Nanobody substitutions at a surface of bacterial dihydrofolate reductase

The binder, a 120-residue nanobody, covers a surface of bacterial dihydrofolate reductase made largely of loops and a stretch of helix, where hydrophobic side chains lie close to basic ones. All structures and effects on binding described here are predictions from assessing modelled interfaces, and none has been measured. Residues are numbered sequentially along each chain, without an antibody numbering scheme.

Target sequence: MKNLSIIAAVAKGGAIGKNGGLLCHISADLQRFKALTTGHTIVMGRRTFDSLPKGALPNRRNIVITRNPQFSAPGVEVALSVEDAFRMAESDGEVFVIGGEQIYRATLPFASRLYLTEIDATFFGADAFFPDVNWKEWRETLREHHQSDDRNPHPYSFVNYER

Starting nanobody sequence: QVQLVESGGGLVQPGGSLRLSCAASGFTIGDYASSWVRQAPGEGFEWVSSILPGGATADGDSAKGRFTTSRDDAKNTLYLQMSNLQPEDTGVYYCATLTDDEDGDPDVSWGQGTQVTVSS

Predicted starting complex, target first:
């Protein structure tokens, strides 16, 4: 993959989610996610797809990775593996991996960019975590800190990394 | 303008009950999934419960069997009925709704929270 990016919101301790809840969602992150991914290809695991309130995201190519060959959904292209997803997207421009934990771990070795939202809060009961990153390989290219406000109950930072 | 406002918190003795309200404006609350989330003093956030557009609910481990989430569509309001409250339930309780924006992308709205204190 020539142009693979990972985008994630990550709380303290690496937490990225809890099944059945809104633990790691803030409006500012969702707005940044939309701005970065619109017009591009997004790649996600089945659990991440199931968390989307209205299914496939508009104005993007949606690829869902699952081992279930019978899975289908409106607006979704199904890949049976990470390698299959990479083959499907090999002629695309920037490709964004958007989760979850297993997909992040499998794709991180191939990524050249990270778009992180670092949420300055602990979320108890998280059951999904961002993979360990060898930070020596990565250069921070942007850090934008934001205080909490009426819509976002905790501070956060937008942070970009490249290699 | 989308807004969520929690109310109904207060001081209660252990074993007591409270009903929290989350009044929504600027959108129809029943069209979206919503959650109650709490934060204990000096601690992180914990998911309490969720309610789907069809009315189905899911509870977090700490709330199971003690808290009931409901929605009144005529009042555009979510409720959290809490019973058998214990000091460990002390914290700020927020409601949050996973919405969509005008382009159909996901968005989220959080209220400002209401304080619940369980103390003898």
């Amino acid at each position: 993959m020539k142009n693979l990016s990972i985008i994630a919101a990550v709380a303290k301790g690496g937490a990225i989610g809890k099944n059945g809840g809104l633990l790691c969602h803030i409006s500012a992150d969702l707005q940044r996610f939309k701005a970065l991914t619109t017009g591009h290809t997004i790649v996600m695991g089945r659990r991440t797809f199931d968390s989307l309130p209205k299914g496939a995201l508009p104005n993007r190519r949606n690829i869902v990775i699952t081992r279930n060959p019978q899975f289908s959904a409106p607006g979704v292209e199904v890949a049976l593996s990470v390698e299959d997803a990479f083959r499907m997207a090999e002629s695309d421009g920037e490709v964004f991996v958007i989760g979850g934990e297993q997909i992040y771990r499998a794709t991180l070795p191939f990524a050249s960019r990270l778009y992180l939202t670092e949420i300055d809060a602990t979320f108890f009961g998280a059951d999904a975590f961002f993979p360990d990153v060898n930070w020596k390989e990565w250069r921070e290219t942007l850090r934008e800190h934001h205080q909490s406000d009426d819509r976002n109950p905790h501070p956060y930072s937008f942070v970009n990394y490249e290699r | 303008q989308v807004q969520l406002v929690e109310s109904g918190g207060g001081l209660v003795q252990p074993g007591g009950s409270l009903r929290l309200s989350c009044a929504a404006s600027g959108f129809t609350i029943g069209d979206y999934a919503s959650s109650w989330v709490r934060q204990a003093p000096g601690e992180g956030f914990e998911w309490v419960s969720s309610i789907l557009p069809g009315g189905a609910t899911a509870d977090g481990d700490s709330a199971k069997g003690r808290f009931t989430t409901s929605r009144d569509d005529a009042k555009n309001t979510l409720y959290l009925q809490m019973s058998n409250l214990q000091p460990e339930d002390t914290g700020v309780y927020y409601c949050a709704t996973l919405t969509d924006d005008e382009d159909g992308d996901p968005d989220v709205s959080w209220g400002q929270g209401t304080q619940v204190t369980v103390s003898s």

In the starting model, the nanobody's CDR3 loop brings Asp100, Asp101, Asp103 and Asp105 up to target Lys54, Lys34 and Arg60, while its Leu98, Pro106 and Val108 rest on nearby, largely nonpolar patches. Framework residues Phe45, Trp47 and Trp110 meet the target loops around Leu23, Phe123 and Pro153. Each variant is built on and compared with the current lead, initially the starting design.

Variant 1. D101H, in CDR3, is expected to reduce affinity sharply. In the current lead, binder Asp101 forms a salt bridge with Lys34 on the target helix; with histidine, no reliable binding pose emerges. Histidine is mostly uncharged at neutral pH, so loss of the charge pair is a likely cause. The substitution is dropped.

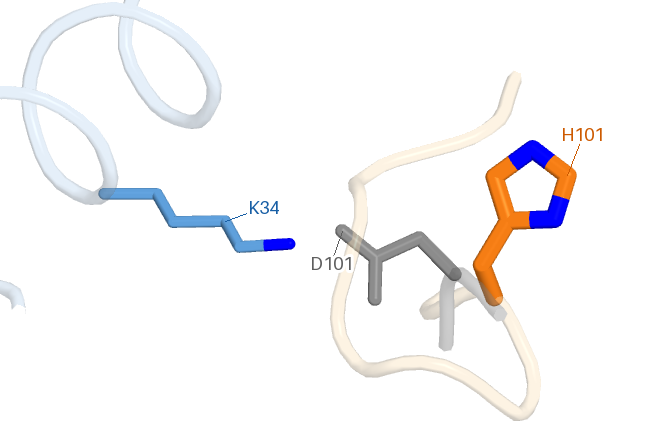
D101H is shown beside target Lys34, with the old side chain gray, the new one orange and target residues blue, as in all close-ups. Dashes in these pictures mark polar contacts in a single prediction; the text follows the consensus of the predictions, so the two can differ.

Variant 2. With Y32W in CDR1 and D101F and P106I in CDR3, the modelled interface deteriorates severely. Binder Tyr32 has no persistent contact to lose, but Asp101 pairs with target Lys34 and Pro106 lies against target Pro53 and Leu57. The variant cannot be placed with confidence. Removing the acid may be sufficient, as in variant 1, and the other two substitutions cannot be judged separately. None is kept.

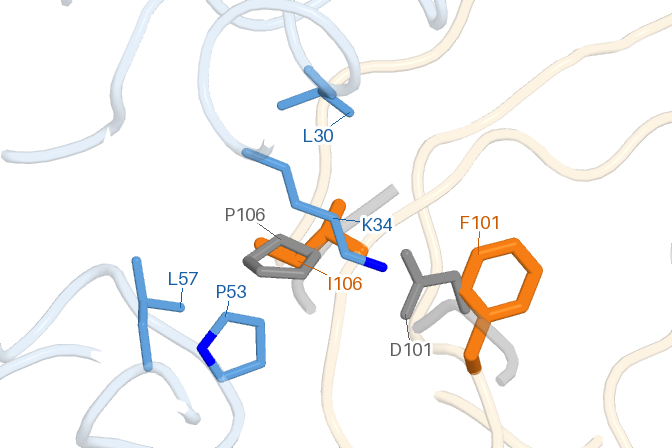
P106I and D101F are shown with target Leu30, Lys34, Pro53 and Leu57.

Variant 3. Combining D101Q and P106Y is predicted to destabilize the complex greatly. Again the model finds no dependable pose. Glutamine at binder position 101 can form hydrogen bonds but offers target Lys34 no negative charge, and tyrosine at 106 is much bulkier than the proline that fits against target Pro53 and Leu57. Either could contribute, and the current lead stands.

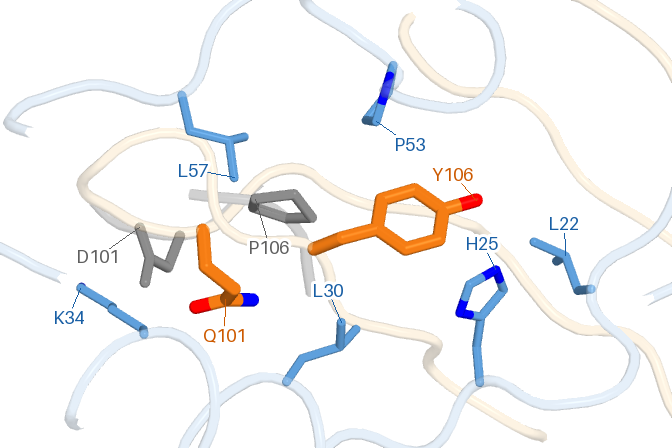
P106Y and D101Q are laid onto the earlier design's pose, near target Leu30, Lys34, Pro53 and Leu57.

Variant 4. The design carrying S35T in CDR1 with T97V and D103G in CDR3 is expected to be a much weaker binder. In the current lead, Ser35 rests on target Leu22, Thr97 only grazes it, and Asp103 both lies along target Lys34 and forms a salt bridge with it. The variant's position on the target is uncertain. Glycine removes a charge and may loosen the loop, although its effect is not isolated here. All three are discarded.

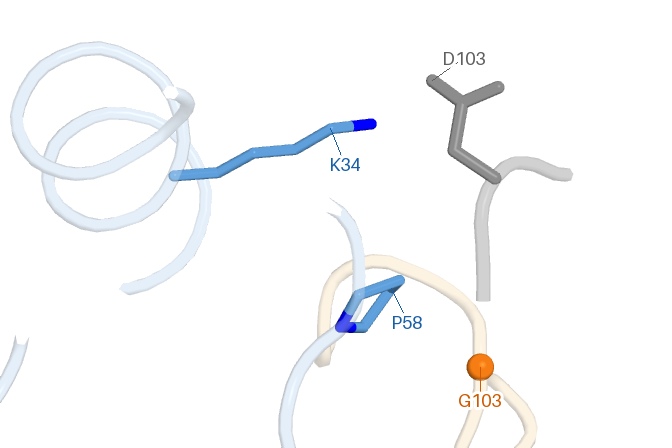
D103G is laid onto the earlier design's pose, with target Lys34 and Pro58.

Variant 5. D103P alone causes a large deterioration of the modelled interface. The packing and salt bridge between binder Asp103 and target Lys34 give way to a complex with no well-defined pose. This suggests that a second acid at Lys34 matters, though proline also restricts the backbone and could distort CDR3. Asp103 stays.

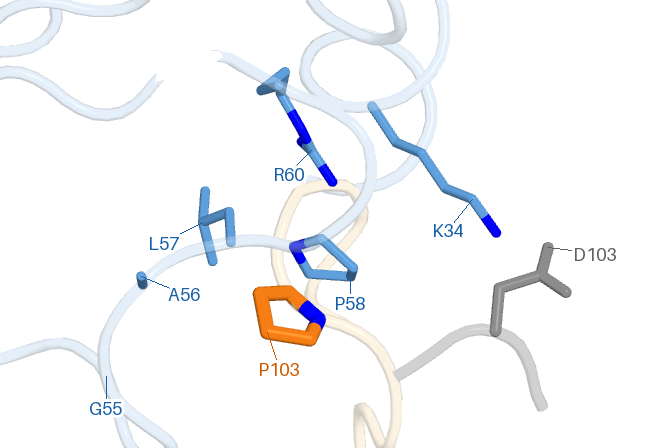
D103P is laid onto the earlier design's pose, near target Lys34, Leu57, Pro58 and Arg60.

Variant 6. Together, the CDR3 substitutions L98Y, G104D and D105L are expected to reduce affinity substantially. In the current lead, Leu98 sits against target Leu22 and Pro53, Gly104 brushes target Pro58, and Asp105 lies on target Lys34 while pairing with Arg60. No credible pose is obtained for the variant. An acid at 104 apparently cannot offset the combined changes, which remove the partner of Arg60 and put a larger ring at 98. The set is not retained.

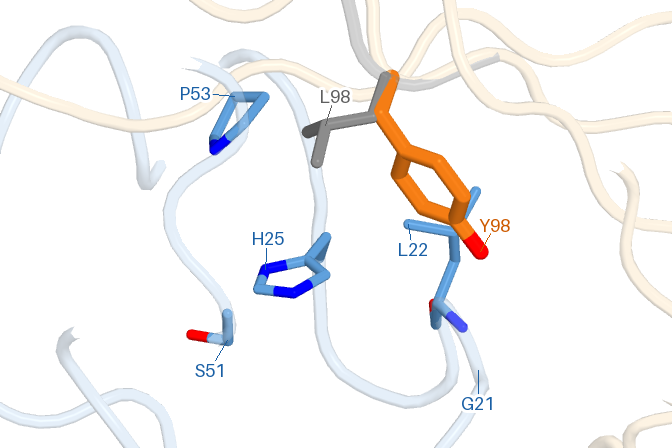
L98Y is laid onto the earlier design's pose, among target Gly21, Leu22, His25, Ser51 and Pro53.

Variant 7. G104L is predicted to destabilize the complex. Where the binder's glycine makes only a glancing contact with target Pro58, leucine packs against target Phe33, Lys34 and Leu57, but the nanobody adopts a different pose. The added hydrophobic contact may come at the expense of the original fit, perhaps because glycine allows the turn between Asp103 and Asp105. Gly104 is kept.

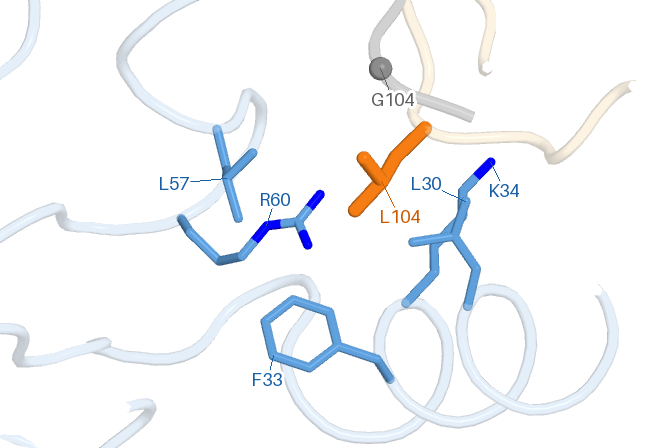
G104L is shown with the old binder laid onto the new pose, near target Leu30, Phe33, Lys34, Leu57 and Arg60.

Variant 8. With G54S in CDR2 and D100Q and D107E in CDR3, the modelled interface improves. Binder Gln100 gives up the aspartate's salt bridge to target Lys54 but packs against both Lys54 and Pro53. Binder Glu107 keeps the hydrogen bond to target Ser27 and adds a salt bridge to Arg151, plausibly through its longer reach. Binder position 54 has no lasting contact in either form. In CDR1, Asp31 gains a backbone hydrogen bond to target Lys54 and Tyr32 settles on Pro53 and Lys54, while framework Phe45 leaves target Ala121. The credit cannot be divided, and all three substitutions enter the current lead.

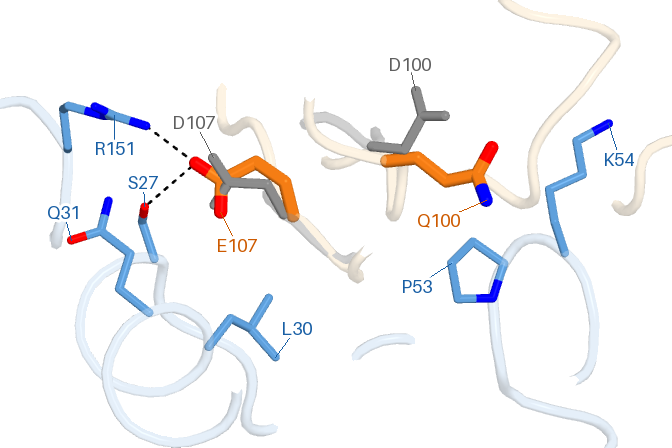
D107E and D100Q are shown with target Ser27, Pro53, Lys54 and Arg151.

Variant 9. S50K, in CDR2, is expected to enhance affinity. Binder Ser50 hydrogen-bonds to the backbone of target Gly20, whereas the lysine has no consistent partner in this model. Binder Ser35 also loses its hydrogen bond and packing with target Leu22, and binder Trp47 loses contact with target Gly21. These losses do not explain the predicted gain. The variant becomes the current lead.

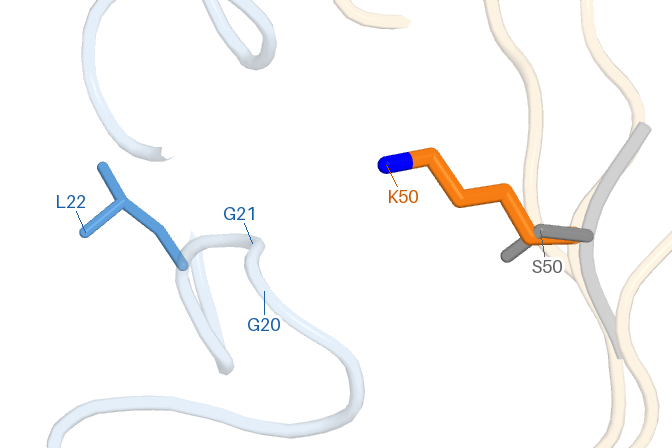
S50K is shown beside target Gly20, Gly21 and Leu22.

Variant 10. D59N in CDR2, with D101E and D103T in CDR3, yields what is expected to be a weaker binder. Binder position 59 stays clear of the target, but both 101 and 103 lose their salt bridges to target Lys34: Glu101 merely skims target Lys54, and Thr103 target Pro58. Binder Gln100 gains a hydrogen bond to the Lys54 backbone, while the binder loses contacts from Asp31 to Lys54, Pro106 to Leu30 and Glu107 to Ser27. In this combination, keeping the charge at 101 does not preserve its pairing, so side-chain length may matter too. The current lead is unchanged.

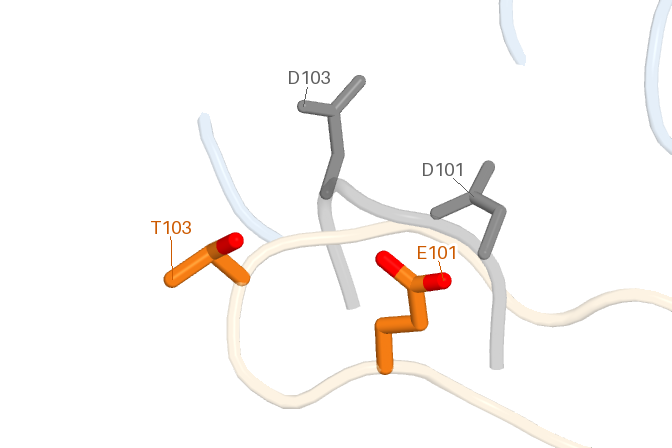
D103T and D101E are shown with the old binder laid onto the new pose, with no target residue close enough to be drawn.

Variant 11. The modelled interface deteriorates markedly with D31S in CDR1 and L98E and D101S in CDR3. Binder Ser31 lacks the earlier backbone hydrogen bond to target Lys54. Binder Glu98 trades the leucine's packing on target His25 and Pro53 for packing and a hydrogen bond at Leu22, and Ser101 touches target Leu30 instead of pairing with Lys34. The pose shifts, bringing binder Tyr94 and Trp110 onto target Pro153 and Phe123, respectively, but costing contacts made by binder Tyr32, Glu46 and Pro106. The lost salt bridge and a charge placed at a largely nonpolar site are both plausible causes. None is carried forward.

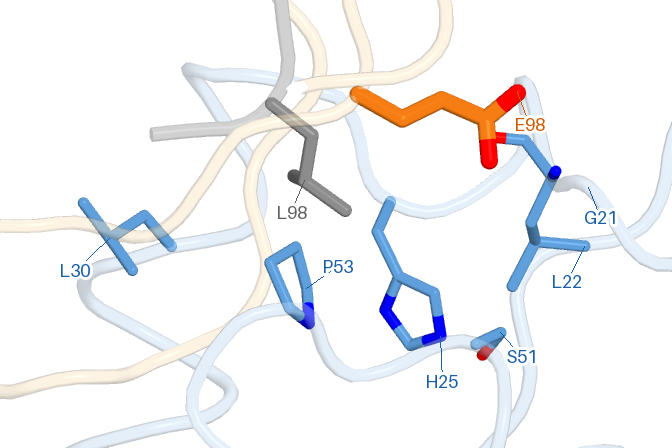
L98E is shown with target Gly21, Leu22, His25, Leu30, Ser51 and Pro53.

Variant 12. Q100G and V108A, both in CDR3, are together expected to reduce affinity. Binder Gln100 packs on target Pro53 and Lys54, whereas glycine hardly reaches Lys54. Binder Val108 covers target His25, Ile26, Ser27 and Leu30, of which alanine retains only His25. The hydrogen bonds from binder Asp31 and Glu107 to target Lys54 and Ser27 also disappear. The smaller residues probably leave the interface underfilled, and both are rejected.

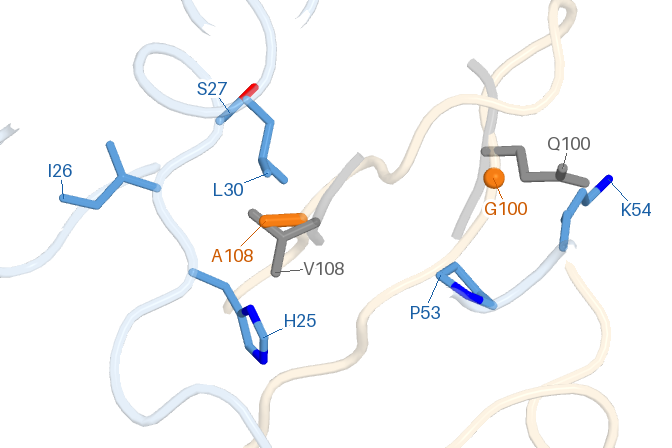
V108A and Q100G are shown with target His25, Ile26, Ser27, Leu30, Pro53 and Lys54.

Variant 13. V108I leaves predicted affinity essentially unchanged. The binder's isoleucine meets the same target residues as valine: His25, Ile26, Ser27 and Leu30. The site seems to accommodate an extra carbon without benefiting from it, and the current lead keeps Val108.

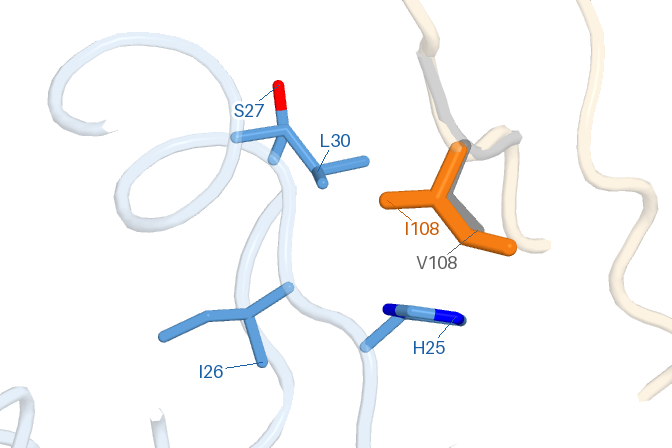
V108I is shown against target His25, Ile26, Ser27 and Leu30.

Variant 14. T97W and T99S, in CDR3, are predicted to stabilize the complex. Neither new side chain holds a contact with the target, and binder Thr99 previously only brushed target Pro53. The effect therefore seems indirect, perhaps through the shape of CDR3, and cannot be assigned to either substitution. The pose shifts: binder Phe45 exchanges a backbone hydrogen bond with target Thr122 for one with Ser148, and binder Val37 reaches target Pro153. Binder Tyr32 now hydrogen-bonds to target Lys54 rather than packing on it, and binder Asp31 lets go of that lysine. In this arrangement binder Lys50 packs on target Leu23 and Phe123 and hydrogen-bonds to His25 and the Leu23 backbone. Both substitutions join the current lead.

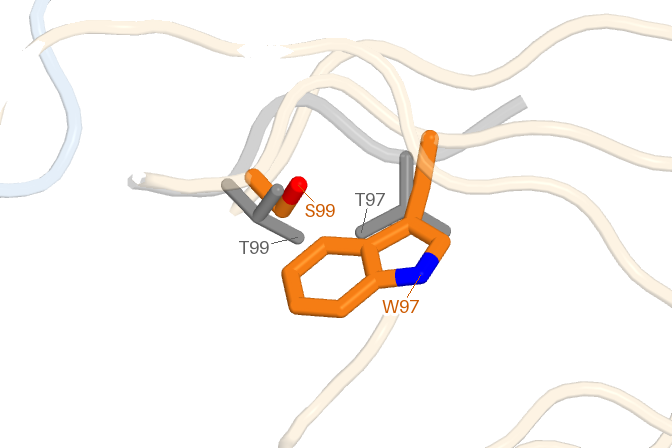
T99S and T97W are shown, with no target residue close enough to be drawn.

Variant 15. K50R in CDR2, with D101S and D105I in CDR3, is expected to give a far weaker binder. Binder Arg50 makes only a marginal contact with target Asn19, in place of the lysine's contacts with Leu23, His25 and Phe123. Binder Ser101 and Ile105 lie on target Leu30, the latter also on Phe33, and the salt bridges from these positions to Lys34 and Arg60 are gone. The pose is different. Hydrophobic contact appears to be a poor substitute for these charge pairs, although the arginine may share the blame. The current lead is retained.

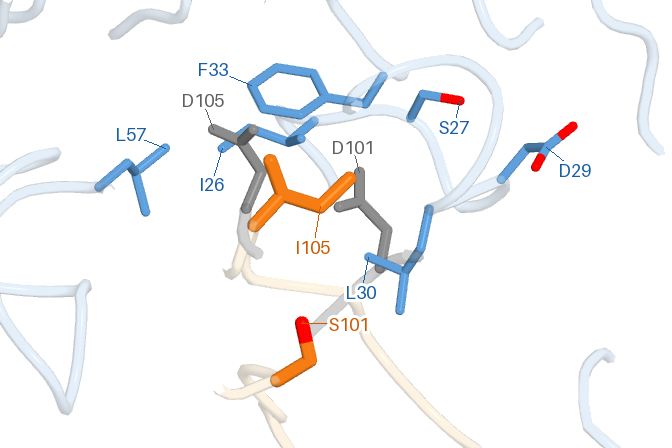
D105I and D101S are shown with the old binder laid onto the new pose, near target Ile26, Ser27, Leu30, Phe33 and Leu57.

Variant 16. Pairing K50T with L98I is predicted to destabilize the complex strongly. Binder Ile98 packs on target His25 as leucine does. Binder Thr50 keeps the hydrogen bond to the target Leu23 backbone but loses the packing on Leu23 and Phe123 and the bond to His25. Framework Phe45 also detaches from target Ser148, Arg151 and His154. The contacts point toward the shorter side chain at 50, without isolating it. Neither substitution is adopted.

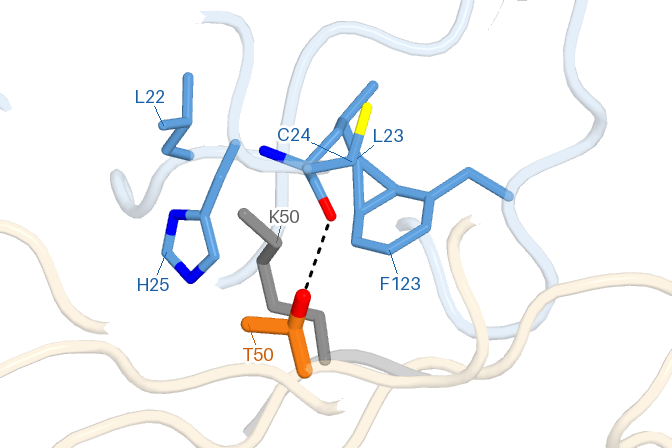
K50T is shown with target Leu22, Leu23, Cys24, His25 and Phe123.

Variant 17. On its own, K50G is expected to reduce affinity greatly. Binder position 50 loses all its steady contacts, and Phe45 again parts from target Ser148, Arg151 and His154. New packing of binder Tyr32 on target Lys54 and binder Ala33 on target His25 does not compensate. In the current lead's pose, the lysine's long aliphatic stem and terminal amine probably help seat the neighboring framework as well. Lys50 stays.

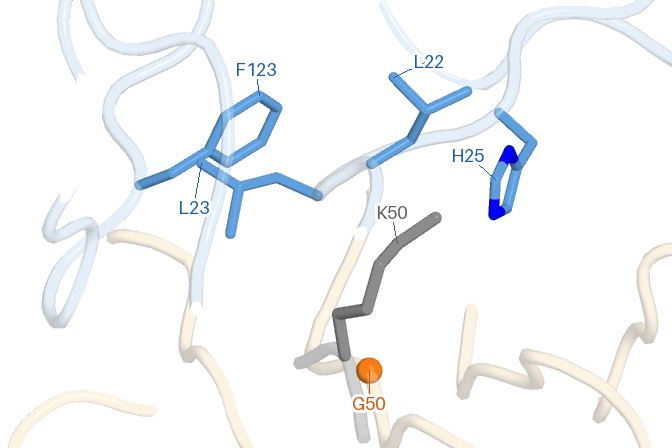
K50G is shown with target Leu22, Leu23, His25 and Phe123.

Variant 18. With Y32E in CDR1, A58V in CDR2 and Q100Y in CDR3, the modelled interface deteriorates steeply. Binder Glu32 scarcely contacts target Lys54 despite their opposite charges, whereas Tyr32 hydrogen-bonds to it and packs on Pro53. Binder Val58 loses the alanine's contacts with target Leu23 and Phe123, perhaps because it is too bulky for that spot. Binder Tyr100 adds target Pro53 to the Lys54 contact, but binder Phe45 loses target Arg151 and His154, and binder Trp47 loses target Ile26. No single cause can be identified, and the set is dropped.

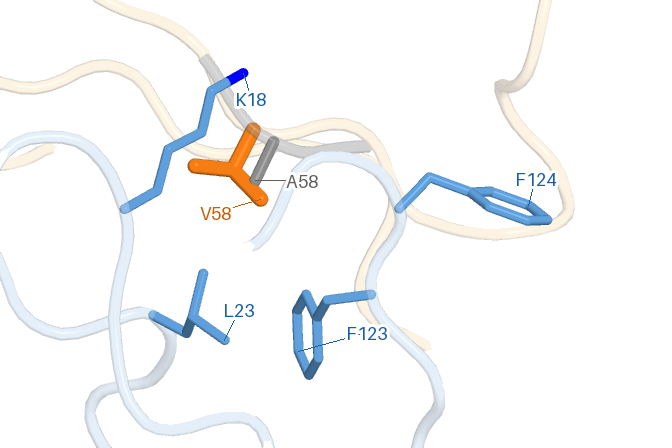
A58V is shown with target Lys18, Leu23, Phe123 and Phe124.

The best design overall is variant 14, which carries S50K, G54S, T97W, T99S, D100Q and D107E. It is expected to be a much stronger binder than the starting nanobody, and its interface is modelled with confidence.

Final nanobody sequence: QVQLVESGGGLVQPGGSLRLSCAASGFTIGDYASSWVRQAPGEGFEWVSKILPSGATADGDSAKGRFTTSRDDAKNTLYLQMSNLQPEDTGVYYCAWLSQDEDGDPEVSWGQGTQVTVSS

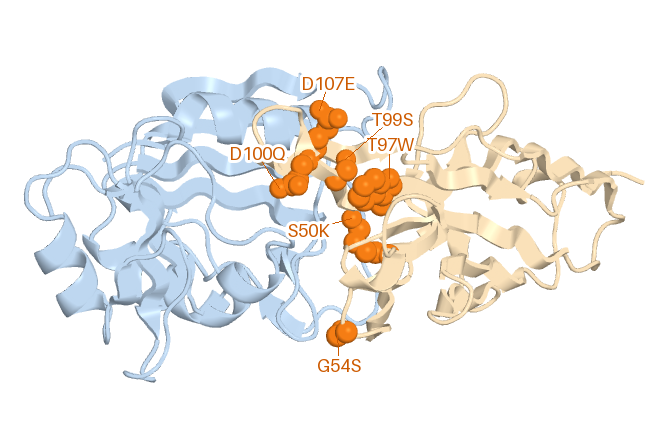
The whole final complex is shown with the target pale blue, the binder pale orange and the side chains that differ from the start as orange spheres.

For this target, the predictions favor an acidic CDR3 facing target Lys34 and Arg60, with aspartates at binder positions 101, 103 and 105 and glycine at 104. The evidence is most direct for 101 and 103, where single substitutions leave no reliable pose. The models also favor lysine at binder position 50, reaching target Leu23, His25 and Phe123, with a small alanine at 58 beside it. Medium-sized nonpolar residues, Leu98, Pro106 and Val108, cover target His25, Ile26, Leu30 and Leu57, and isoleucine is tolerated at 108 in the pose where it is tried. Binder Tyr32 and Gln100 meet the target's Pro53–Lys54 loop without needing a salt bridge. Framework Phe45, Trp47 and Trp110, which no variant alters, supply aromatic packing around target Pro153, and the Trp97 and Ser99 pair appears to help indirectly. The predictions argue against removing the acids near target Lys34, shortening binder Lys50, trimming positions 100 and 108 together, or adding hydrophobic bulk at 104, where extra contact comes with a different and less favorable pose.